# Designing a minibinder against a bacterial YlxR domain-containing protein

The site on this bacterial YlxR domain-containing protein posed a mixed chemical problem. An N-terminal stretch offered nonpolar side chains and exposed backbone, while the neighbouring strands and loops were rich in arginine and lysine. A binder had to cover greasy surface without stripping water from polar groups and leaving them unpaired.

Target sequence: MALPNWYRRCIGCGEGRDKRKMLRIVKNKGQAPELDLQQKKPGRGAYVCPNSQCVMLARKKRGLERSFRCSVDDQIYEKLIQQVSAVENRKS

Starting design, an 81-residue helical minibinder: GEEEEEENYRALLRLRRENPEEFRRQERIFQAVSDYFDTGGDEEIIANLSPEERRIFEENARSYRRYLREEAEEELRELLQ

In silico complex, binder last:
Amino acid sequence: MALPNWYRRCIGCGEGRDKRKMLRIVKNKGQAPELDLQQKKPGRGAYVCPNSQCVMLARKKRGLERSFRCSVDDQIYEKLIQQVSAVENRKS
Amino acid sequence: GEEEEEENYRALLRLRRENPEEFRRQERIFQAVSDYFDTGGDEEIIANLSPEERRIFEENARSYRRYLREEAEEELRELLQ
């Protein structure tokens, strides 16, 4: 039994979704995690639904730390929050 | 293709409901597949897989490699149009 190739688990809500509809954070050895908006950067990926609720859950659960198995500076969570807040404000 | 992926997704939802521990195990191994290819083949990602986990990894890796190839072919087609 195989998961669909598009399947990624959200590090916030824990639901599986299409990776192309999610925000990707990429981690390479010796580098801080970074937001990968085009999903083309090499490295280990973590995914989160592009909404404030899931980003806040990911921060609360230390989702990036768990996914990357390392300490993670809070600055990346702040960038995620800013990214989804800008999108949500434009929808209104 | 899409029919196979939809059937796999329904089976996944049943597995998650019926055996959440096994679902999490399958999910971890699939994450290892995607990480392995996304890092260009970092062997540390698969170093600690058991023989059974390695078999599951290998099965998923074949599908994932084909998926990546199809994605690359589609991008090339779009560039050449």

Nothing was tested at the bench; all structures and effects on binding were model predictions. Each round mutated the parent, meaning the best design so far, and was compared with it.

## The target's N-terminal stretch

Round 1 made E5Q/A11E in the binder's first helix. Glu5 lay against target Trp6 and hydrogen-bonded to it, and Ala11 rested on target Met1. The pair was predicted to be tolerated, and the parent stayed. Both new residues only grazed the target, which suggested that the original contacts contributed little.

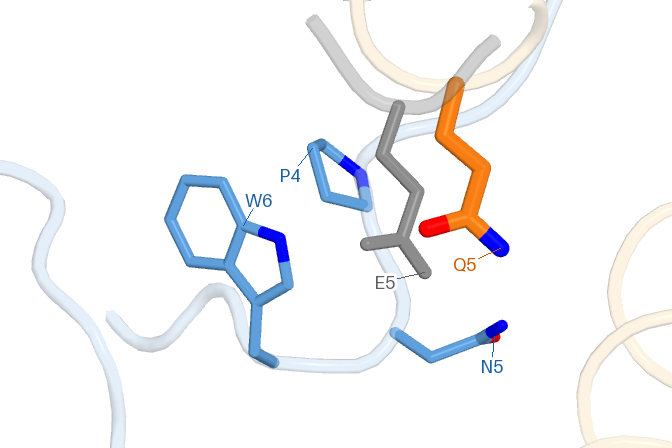
E5Q beside target Pro4, Asn5 and Trp6, with the old side chain gray, the new one orange and target residues blue. Only one of the repeated predictions is pictured each time, with dashes for its possible hydrogen bonds; only those that persist from model to model count as bonds in the text.

Round 2 combined A11G/E27Q. Ala11 met target Met1, while Glu27, in helix 2, hydrogen-bonded to target Tyr7 and lay against it and Arg9. The variant came out behind in the prediction. Gln27 kept the tyrosine contacts but left the arginine, and Gly11 hardly reached the methionine. Either the loss of charge near an arginine or a helix loosened by glycine could have been responsible.

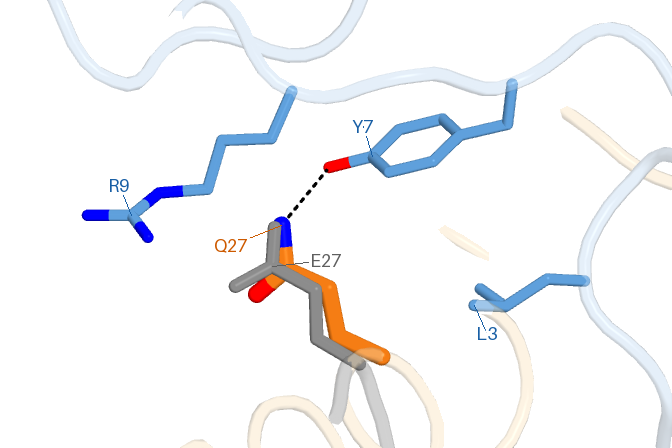
E27Q with target Leu3, Tyr7 and Arg9.

Round 3 introduced N8L/F30H. Asn8 in helix 1 skimmed target Ala2 and Pro4, and Phe30 in helix 2 covered target Leu3 and Asn5. The mutations were predicted to stabilize the complex and were carried forward. Leu8 settled on target Pro4. His30 kept the phenylalanine's partners, added target Tyr7, and hydrogen-bonded to that residue's backbone and to target Arg8. Better nonpolar cover and a ring able to pair with polar groups may both have helped.

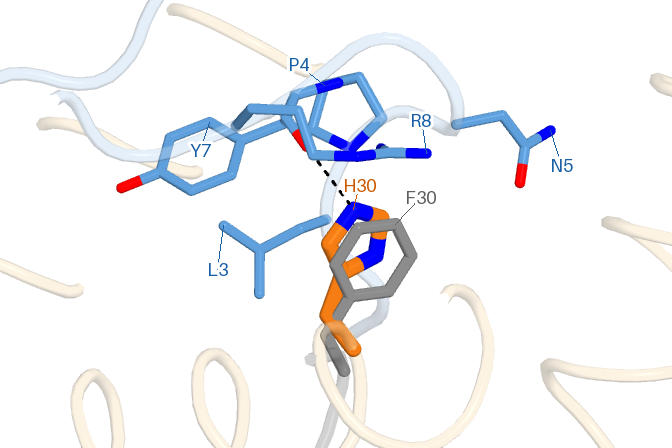
F30H among target Leu3, Pro4, Asn5, Tyr7 and Arg8.

## Around the target's arginines and lysines

Round 4 tried S34A/Y67F. Ser34 in helix 2 brushed target Arg8, and Tyr67 in helix 4 leaned on target Asn5 and Lys19. The change was predicted to be harmless but brought no gain. Phe67 held the same partners and Ala34 remained marginal, so neither hydroxyl appeared necessary.

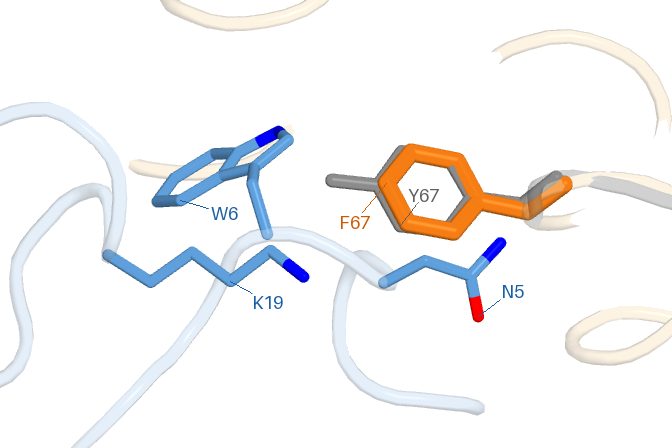
Y67F near target Asn5, Trp6 and Lys19.

Round 5 placed Q31E/D38L in helix 2. Gln31 lightly touched target Gly45; Asp38 formed a salt bridge with target Arg24 and a backbone-to-backbone hydrogen bond with target Gly43. This was predicted to be severely damaging. Leu38 preserved the backbone bond but lost the salt bridge, and Glu31 only grazed target Arg8. Binder Tyr64 also lost its bond to that arginine. Replacing a counter-charge with hydrocarbon was the likeliest cause, although the mutations were not tested separately.

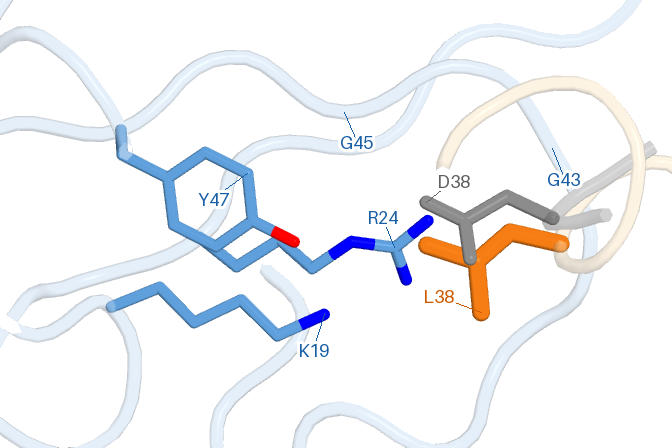
D38L with target Lys19, Arg24, Gly43, Gly45 and Tyr47.

## The surface from target Leu3 to Tyr7

Round 6 tested E5Q/E53D. In this parent Glu5 scarcely met target Trp6, and Glu53 in helix 4 had no lasting target contact. The variant came out level in the prediction and was set aside. Gln5 lay more closely against the tryptophan, apparently to little effect, and Asp53 stayed clear of the interface.

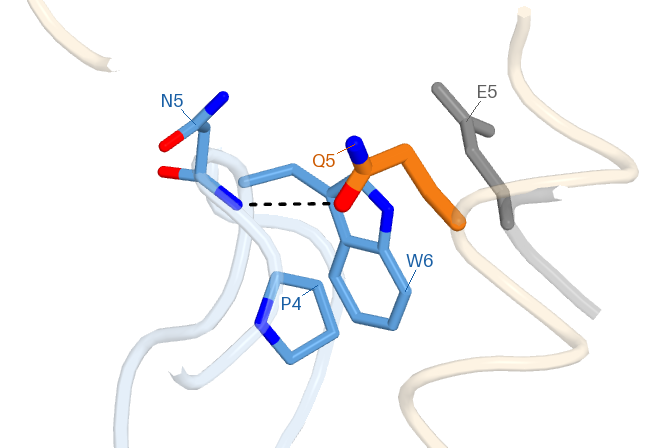
E5Q alongside target Pro4, Asn5 and Trp6.

Round 7 made L12E/F23M. Leu12 in helix 1 covered target Leu3 and Pro4, and Phe23 in helix 2 touched the same leucine. Together the mutations were predicted to destabilize the complex. Glu12 hydrogen-bonded to target Tyr7, but binder Glu27 lost its hold on that residue, and Met23 made only glancing contact. The design seemed to have traded one tyrosine partner for another while giving up nonpolar cover.

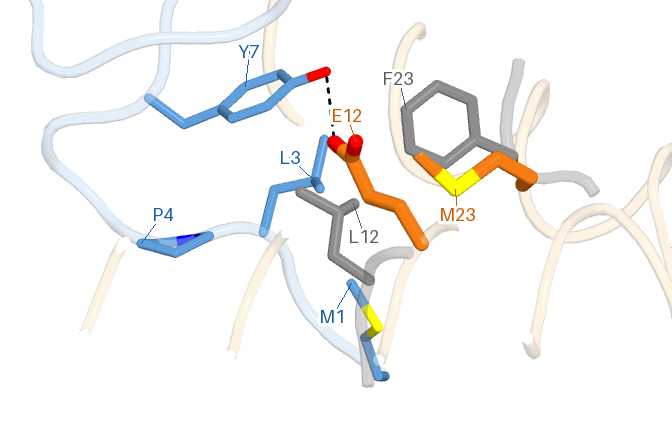
L12E/F23M with target Met1, Leu3, Pro4 and Tyr7.

Round 8 paired L12A/H30L. Leu12 sat on target Leu3 and Pro4, while His30 touched target Leu3, Asn5 and Tyr7 and bonded to the Tyr7 backbone and Arg8. The pair was predicted to be tolerated, leaving the parent in place. Ala12 largely withdrew, and Leu30 gave up the hydrogen bonds while contacting target Met1, Leu3 and Tyr7. Binder Gln26 gained contact with target Ala2 and Leu3, so new packing may have offset the losses.

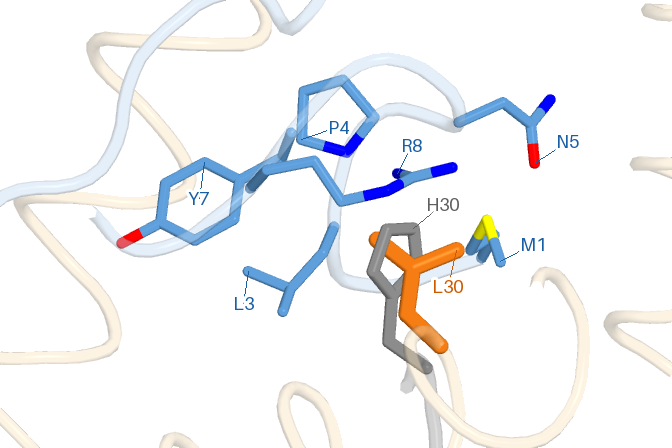
H30L amid target Met1, Leu3, Pro4, Asn5, Tyr7 and Arg8.

## Either side of target Asn5 and Trp6

Round 9 introduced E5K/Y67Q. Glu5 grazed target Trp6, and Tyr67 lay on target Asn5 and Lys19. The design came out ahead in the prediction and became the parent. Lys5 rested on the tryptophan and formed a salt bridge with target Asp18, despite the nearby positive charge of target Arg20. Gln67 hydrogen-bonded to both the backbone and side chain of target Asn5. An amide suits such a polar partner, but either mutation could have supplied the gain.

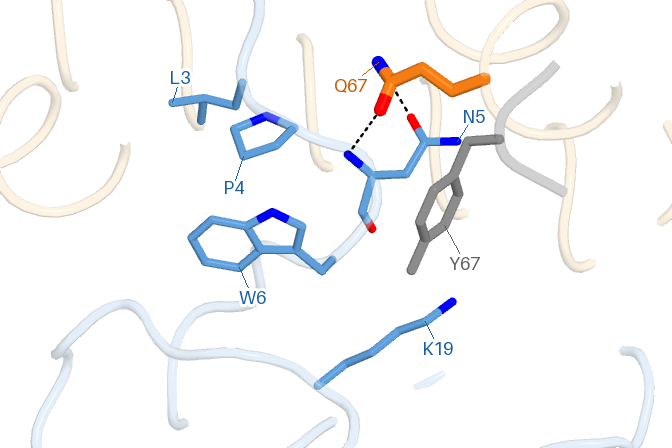
Y67Q with target Leu3, Pro4, Asn5, Trp6 and Lys19.

Round 10 tried K5Y/D42N. Lys5 engaged target Trp6 and Asp18, and Asp42, in a binder loop, just reached target Lys29. These mutations were predicted to be harmful. Tyr5 kept the tryptophan contact without the salt bridge, and Asn42 had no persistent partner. Each mutation removed a charge near an opposite one on the target, which plausibly explained the result.

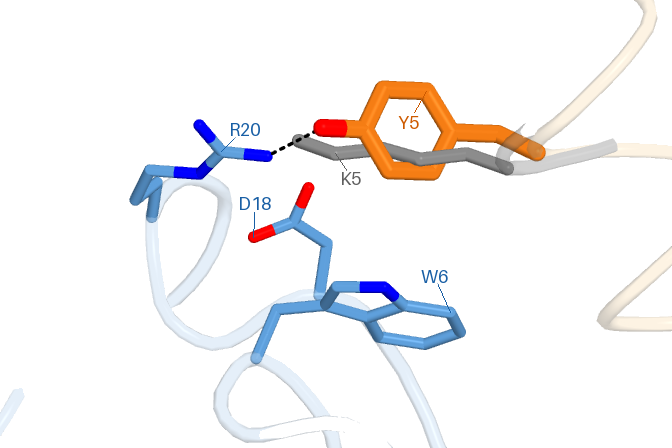
K5Y beside target Trp6, Asp18 and Arg20.

Round 11 made Y64L/L68A in helix 4. Tyr64 lay against target Asn5, with a backbone hydrogen bond there, and also bonded to target Arg8; Leu68 brushed the same asparagine. The variant fell behind in the prediction. Leu64 still touched the asparagine but made neither bond, Ala68 lost contact, and binder Gln67 lost a bond to target Asn5. A thinner polar network was the probable cost.

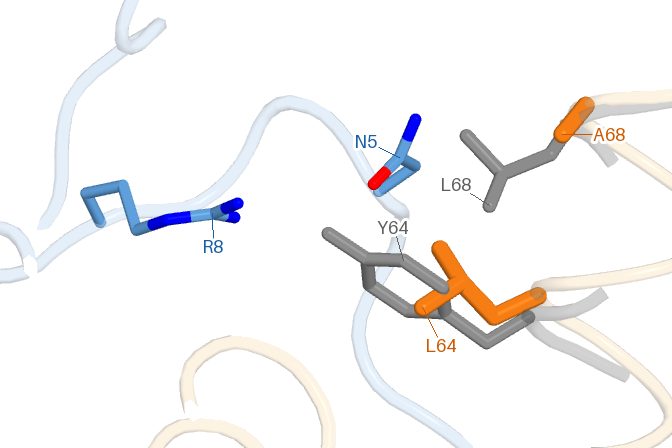
Y64L/L68A with target Asn5 and Arg8.

## The target's chain tip and first strand

Round 12 combined A11E/L12A. Ala11 by then had no regular target contact, whereas Leu12 touched target Leu3, Pro4 and Tyr7. The combination was predicted to be advantageous and was adopted. Ala12 retained target Leu3, and Glu11 grazed target Met1. Binder Leu8 spread onto target Ala2 and Leu3, while Lys5 left target Trp6 and Asp18 for Pro4. The smaller residue may have let the target's tip settle differently, though each mutation had earlier appeared in a neutral pair.

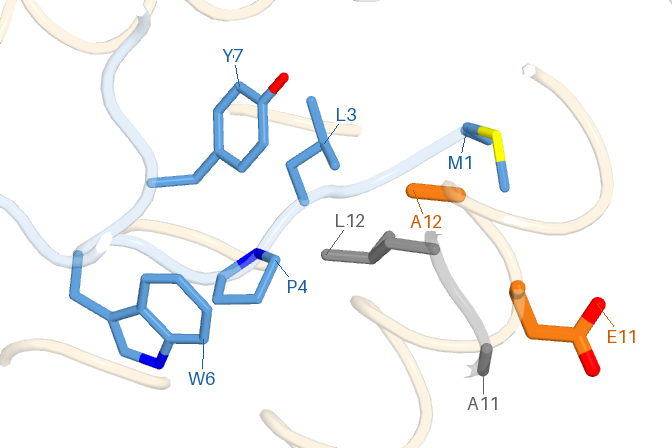
A11E/L12A with target Met1, Leu3, Pro4, Trp6 and Tyr7.

Round 13 tested Q26Y/Q67D. Gln26 in helix 2 touched target Met1 and bonded to its backbone, and Gln67 bonded to the backbone of target Leu3 and Asn5. The change was predicted to be damaging. Tyr26 and Asp67 stayed against the methionine and asparagine respectively, but the hydrogen bonds disappeared. Aspartate is shorter than glutamine and has no side-chain donor, which probably made it a poor match for this backbone.

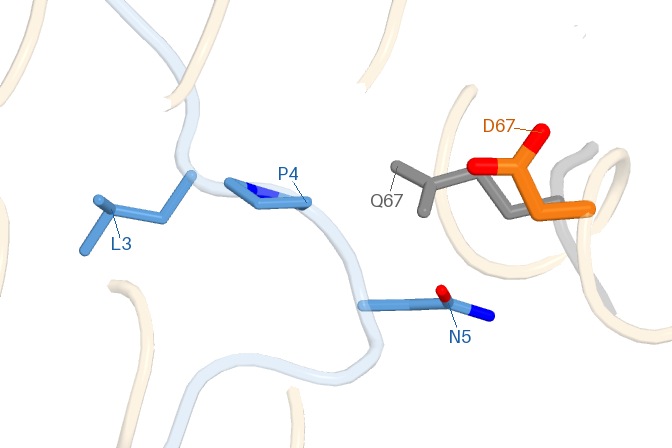
Q67D next to target Leu3, Pro4 and Asn5.

Round 14 introduced E27D/H30N. Glu27 bonded to target Tyr7 and lay along it and Arg9; His30 contacted target Leu3 and Tyr7 and bonded to the latter's backbone. The design came out far behind in the prediction. Asp27 gained a salt bridge to target Arg9 and Asn30 kept the backbone bond, yet neither lay against the tyrosine. Binder Leu8 also left target Ala2 and Leu3. The new ion pair apparently could not repay the lost fit.

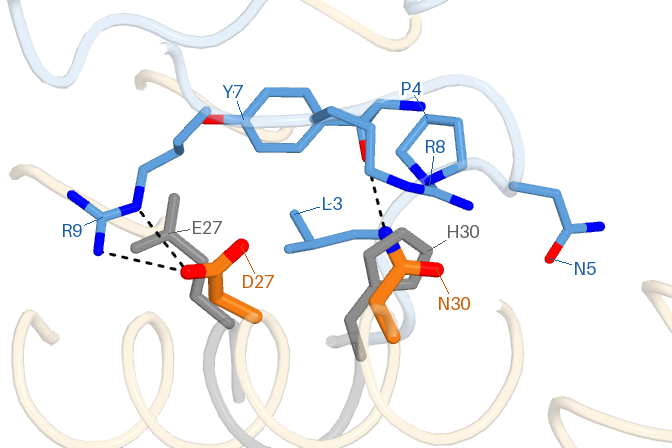
E27D/H30N with target Leu3, Pro4, Asn5, Tyr7, Arg8 and Arg9.

Round 15 made Q26L/S34A. Gln26 bonded to the backbone of target Met1, and Ser34 now bonded to target Arg8. The mutations were predicted to be harmless, and the parent was retained. Both bonds went, but Leu26 lay against target Met1 and Leu3. Either the bonds mattered little or nonpolar contact compensated for them.

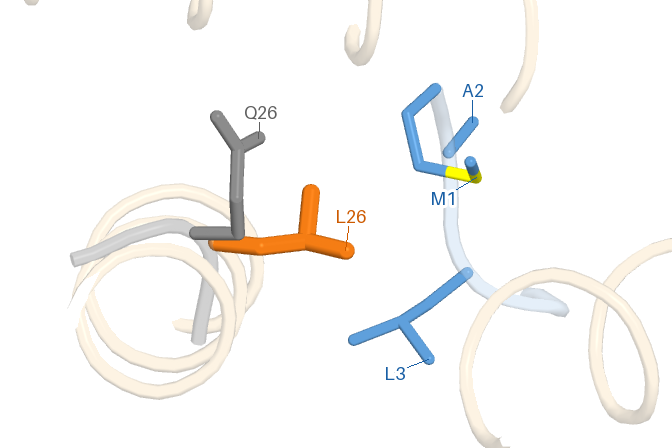
Q26L beside target Met1, Ala2 and Leu3.

## The face of the binder's first helix

Round 16 tried Y9H/E71D. Tyr9 lay across target Pro4, Trp6 and Tyr7, and Glu71 in helix 4 hydrogen-bonded to target Asn5. In the prediction the variant drew level with the parent and did not replace it. His9 kept the proline and tryptophan contacts, and Asp71 kept the bond, suggesting that a smaller ring and a shorter acid sufficed.

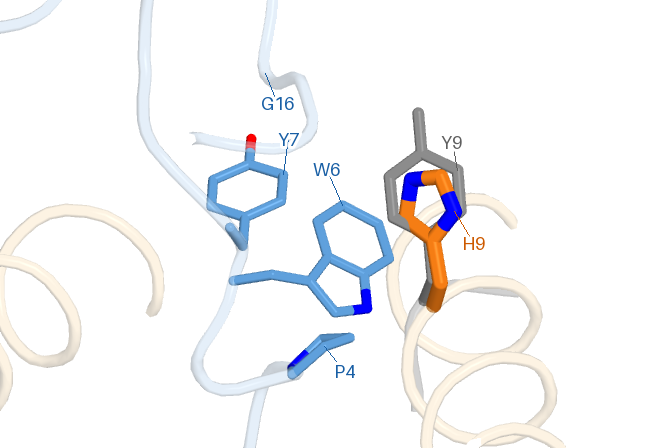
Y9H with target Pro4, Trp6, Tyr7 and Gly16.

Round 17 paired E11D/L15F. Glu11 skimmed target Met1, and Leu15 rested against it. The exchange was predicted to be tolerated, with no advantage to carry forward. Asp11 lost contact, while Phe15 took over the leucine's role. The end of the target's chain seemed able to accommodate either nonpolar shape.

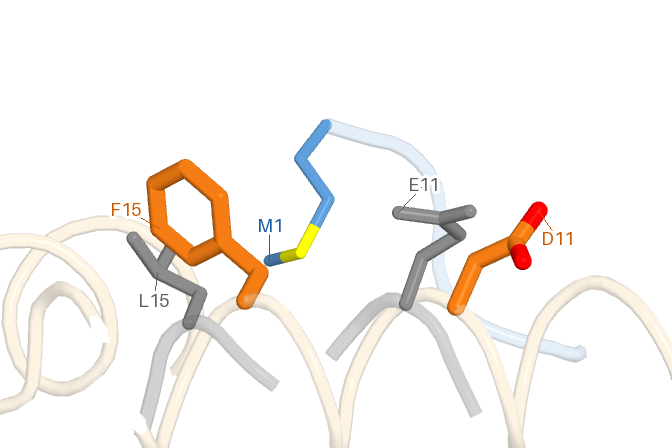
E11D/L15F near target Met1.

Round 18 combined Y9R/E27D. Tyr9 covered target Pro4, Trp6 and Tyr7, while Glu27 bonded to target Tyr7 and touched Arg9. The pair was predicted to destabilize the complex. The binder's new Arg9 only brushed target Trp6 and Gly16, and Asp27 again abandoned the tyrosine for a salt bridge with target Arg9. Losing the ring and shortening the acid probably both loosened the fit around the target's aromatic residues.

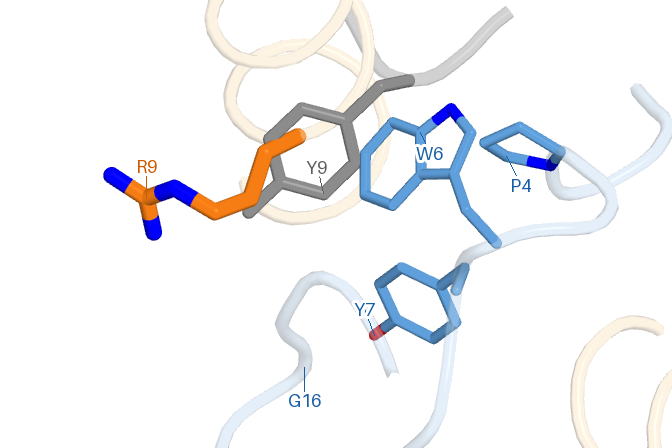
Y9R with target Pro4, Trp6, Tyr7 and Gly16.

## The interface as a whole

The best design came from round 12 and carried E5K/N8L/A11E/L12A/F30H/Y67Q. It came out far ahead of the start in the prediction, with a confidently modelled interface.

Final sequence: GEEEKEELYREALRLRRENPEEFRRQERIHQAVSDYFDTGGDEEIIANLSPEERRIFEENARSYRRQLREEAEEELRELLQ

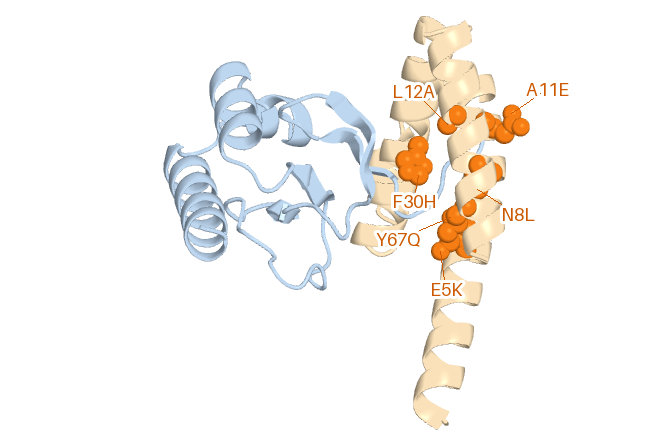
The final complex, with the target pale blue, the binder pale orange and side chains that differ from the start shown as orange spheres.

The predictions favored a binder that surrounded the target's N-terminal stretch with both nonpolar surface and hydrogen bonds. Helix 1 supplied the cover through Leu8, a ring at position 9, a nonpolar residue at 12, where alanine was enough, and leucine or phenylalanine at 15. In helix 2, Glu27 and His30 held target Tyr7, although leucine was tolerated at 30 alongside L12A. In helix 4, Tyr64 reached target Arg8, and Gln67 paired with the backbone of target Leu3 and Asn5. On the basic surface, the predictions favored an acid at binder position 38, facing target Arg8 and Arg24. Salt bridges from binder Arg16 to target Glu15 and from binder Glu44 to target Lys29 were present but never probed, while binder positions 11, 34 and 53 appeared permissive.

The predictions disfavored designs that shortened or neutralized binder Glu27, replaced Asp38 or Tyr64 with leucine, put a charge at 9, 12 or 67, or removed the charges at 5 and 42 together. Because mutations came in pairs, these assignments remained inferences. Overall, the favored designs kept close contact with target Tyr7, and a new salt bridge or hydrogen bond did not make up for disturbing that fit.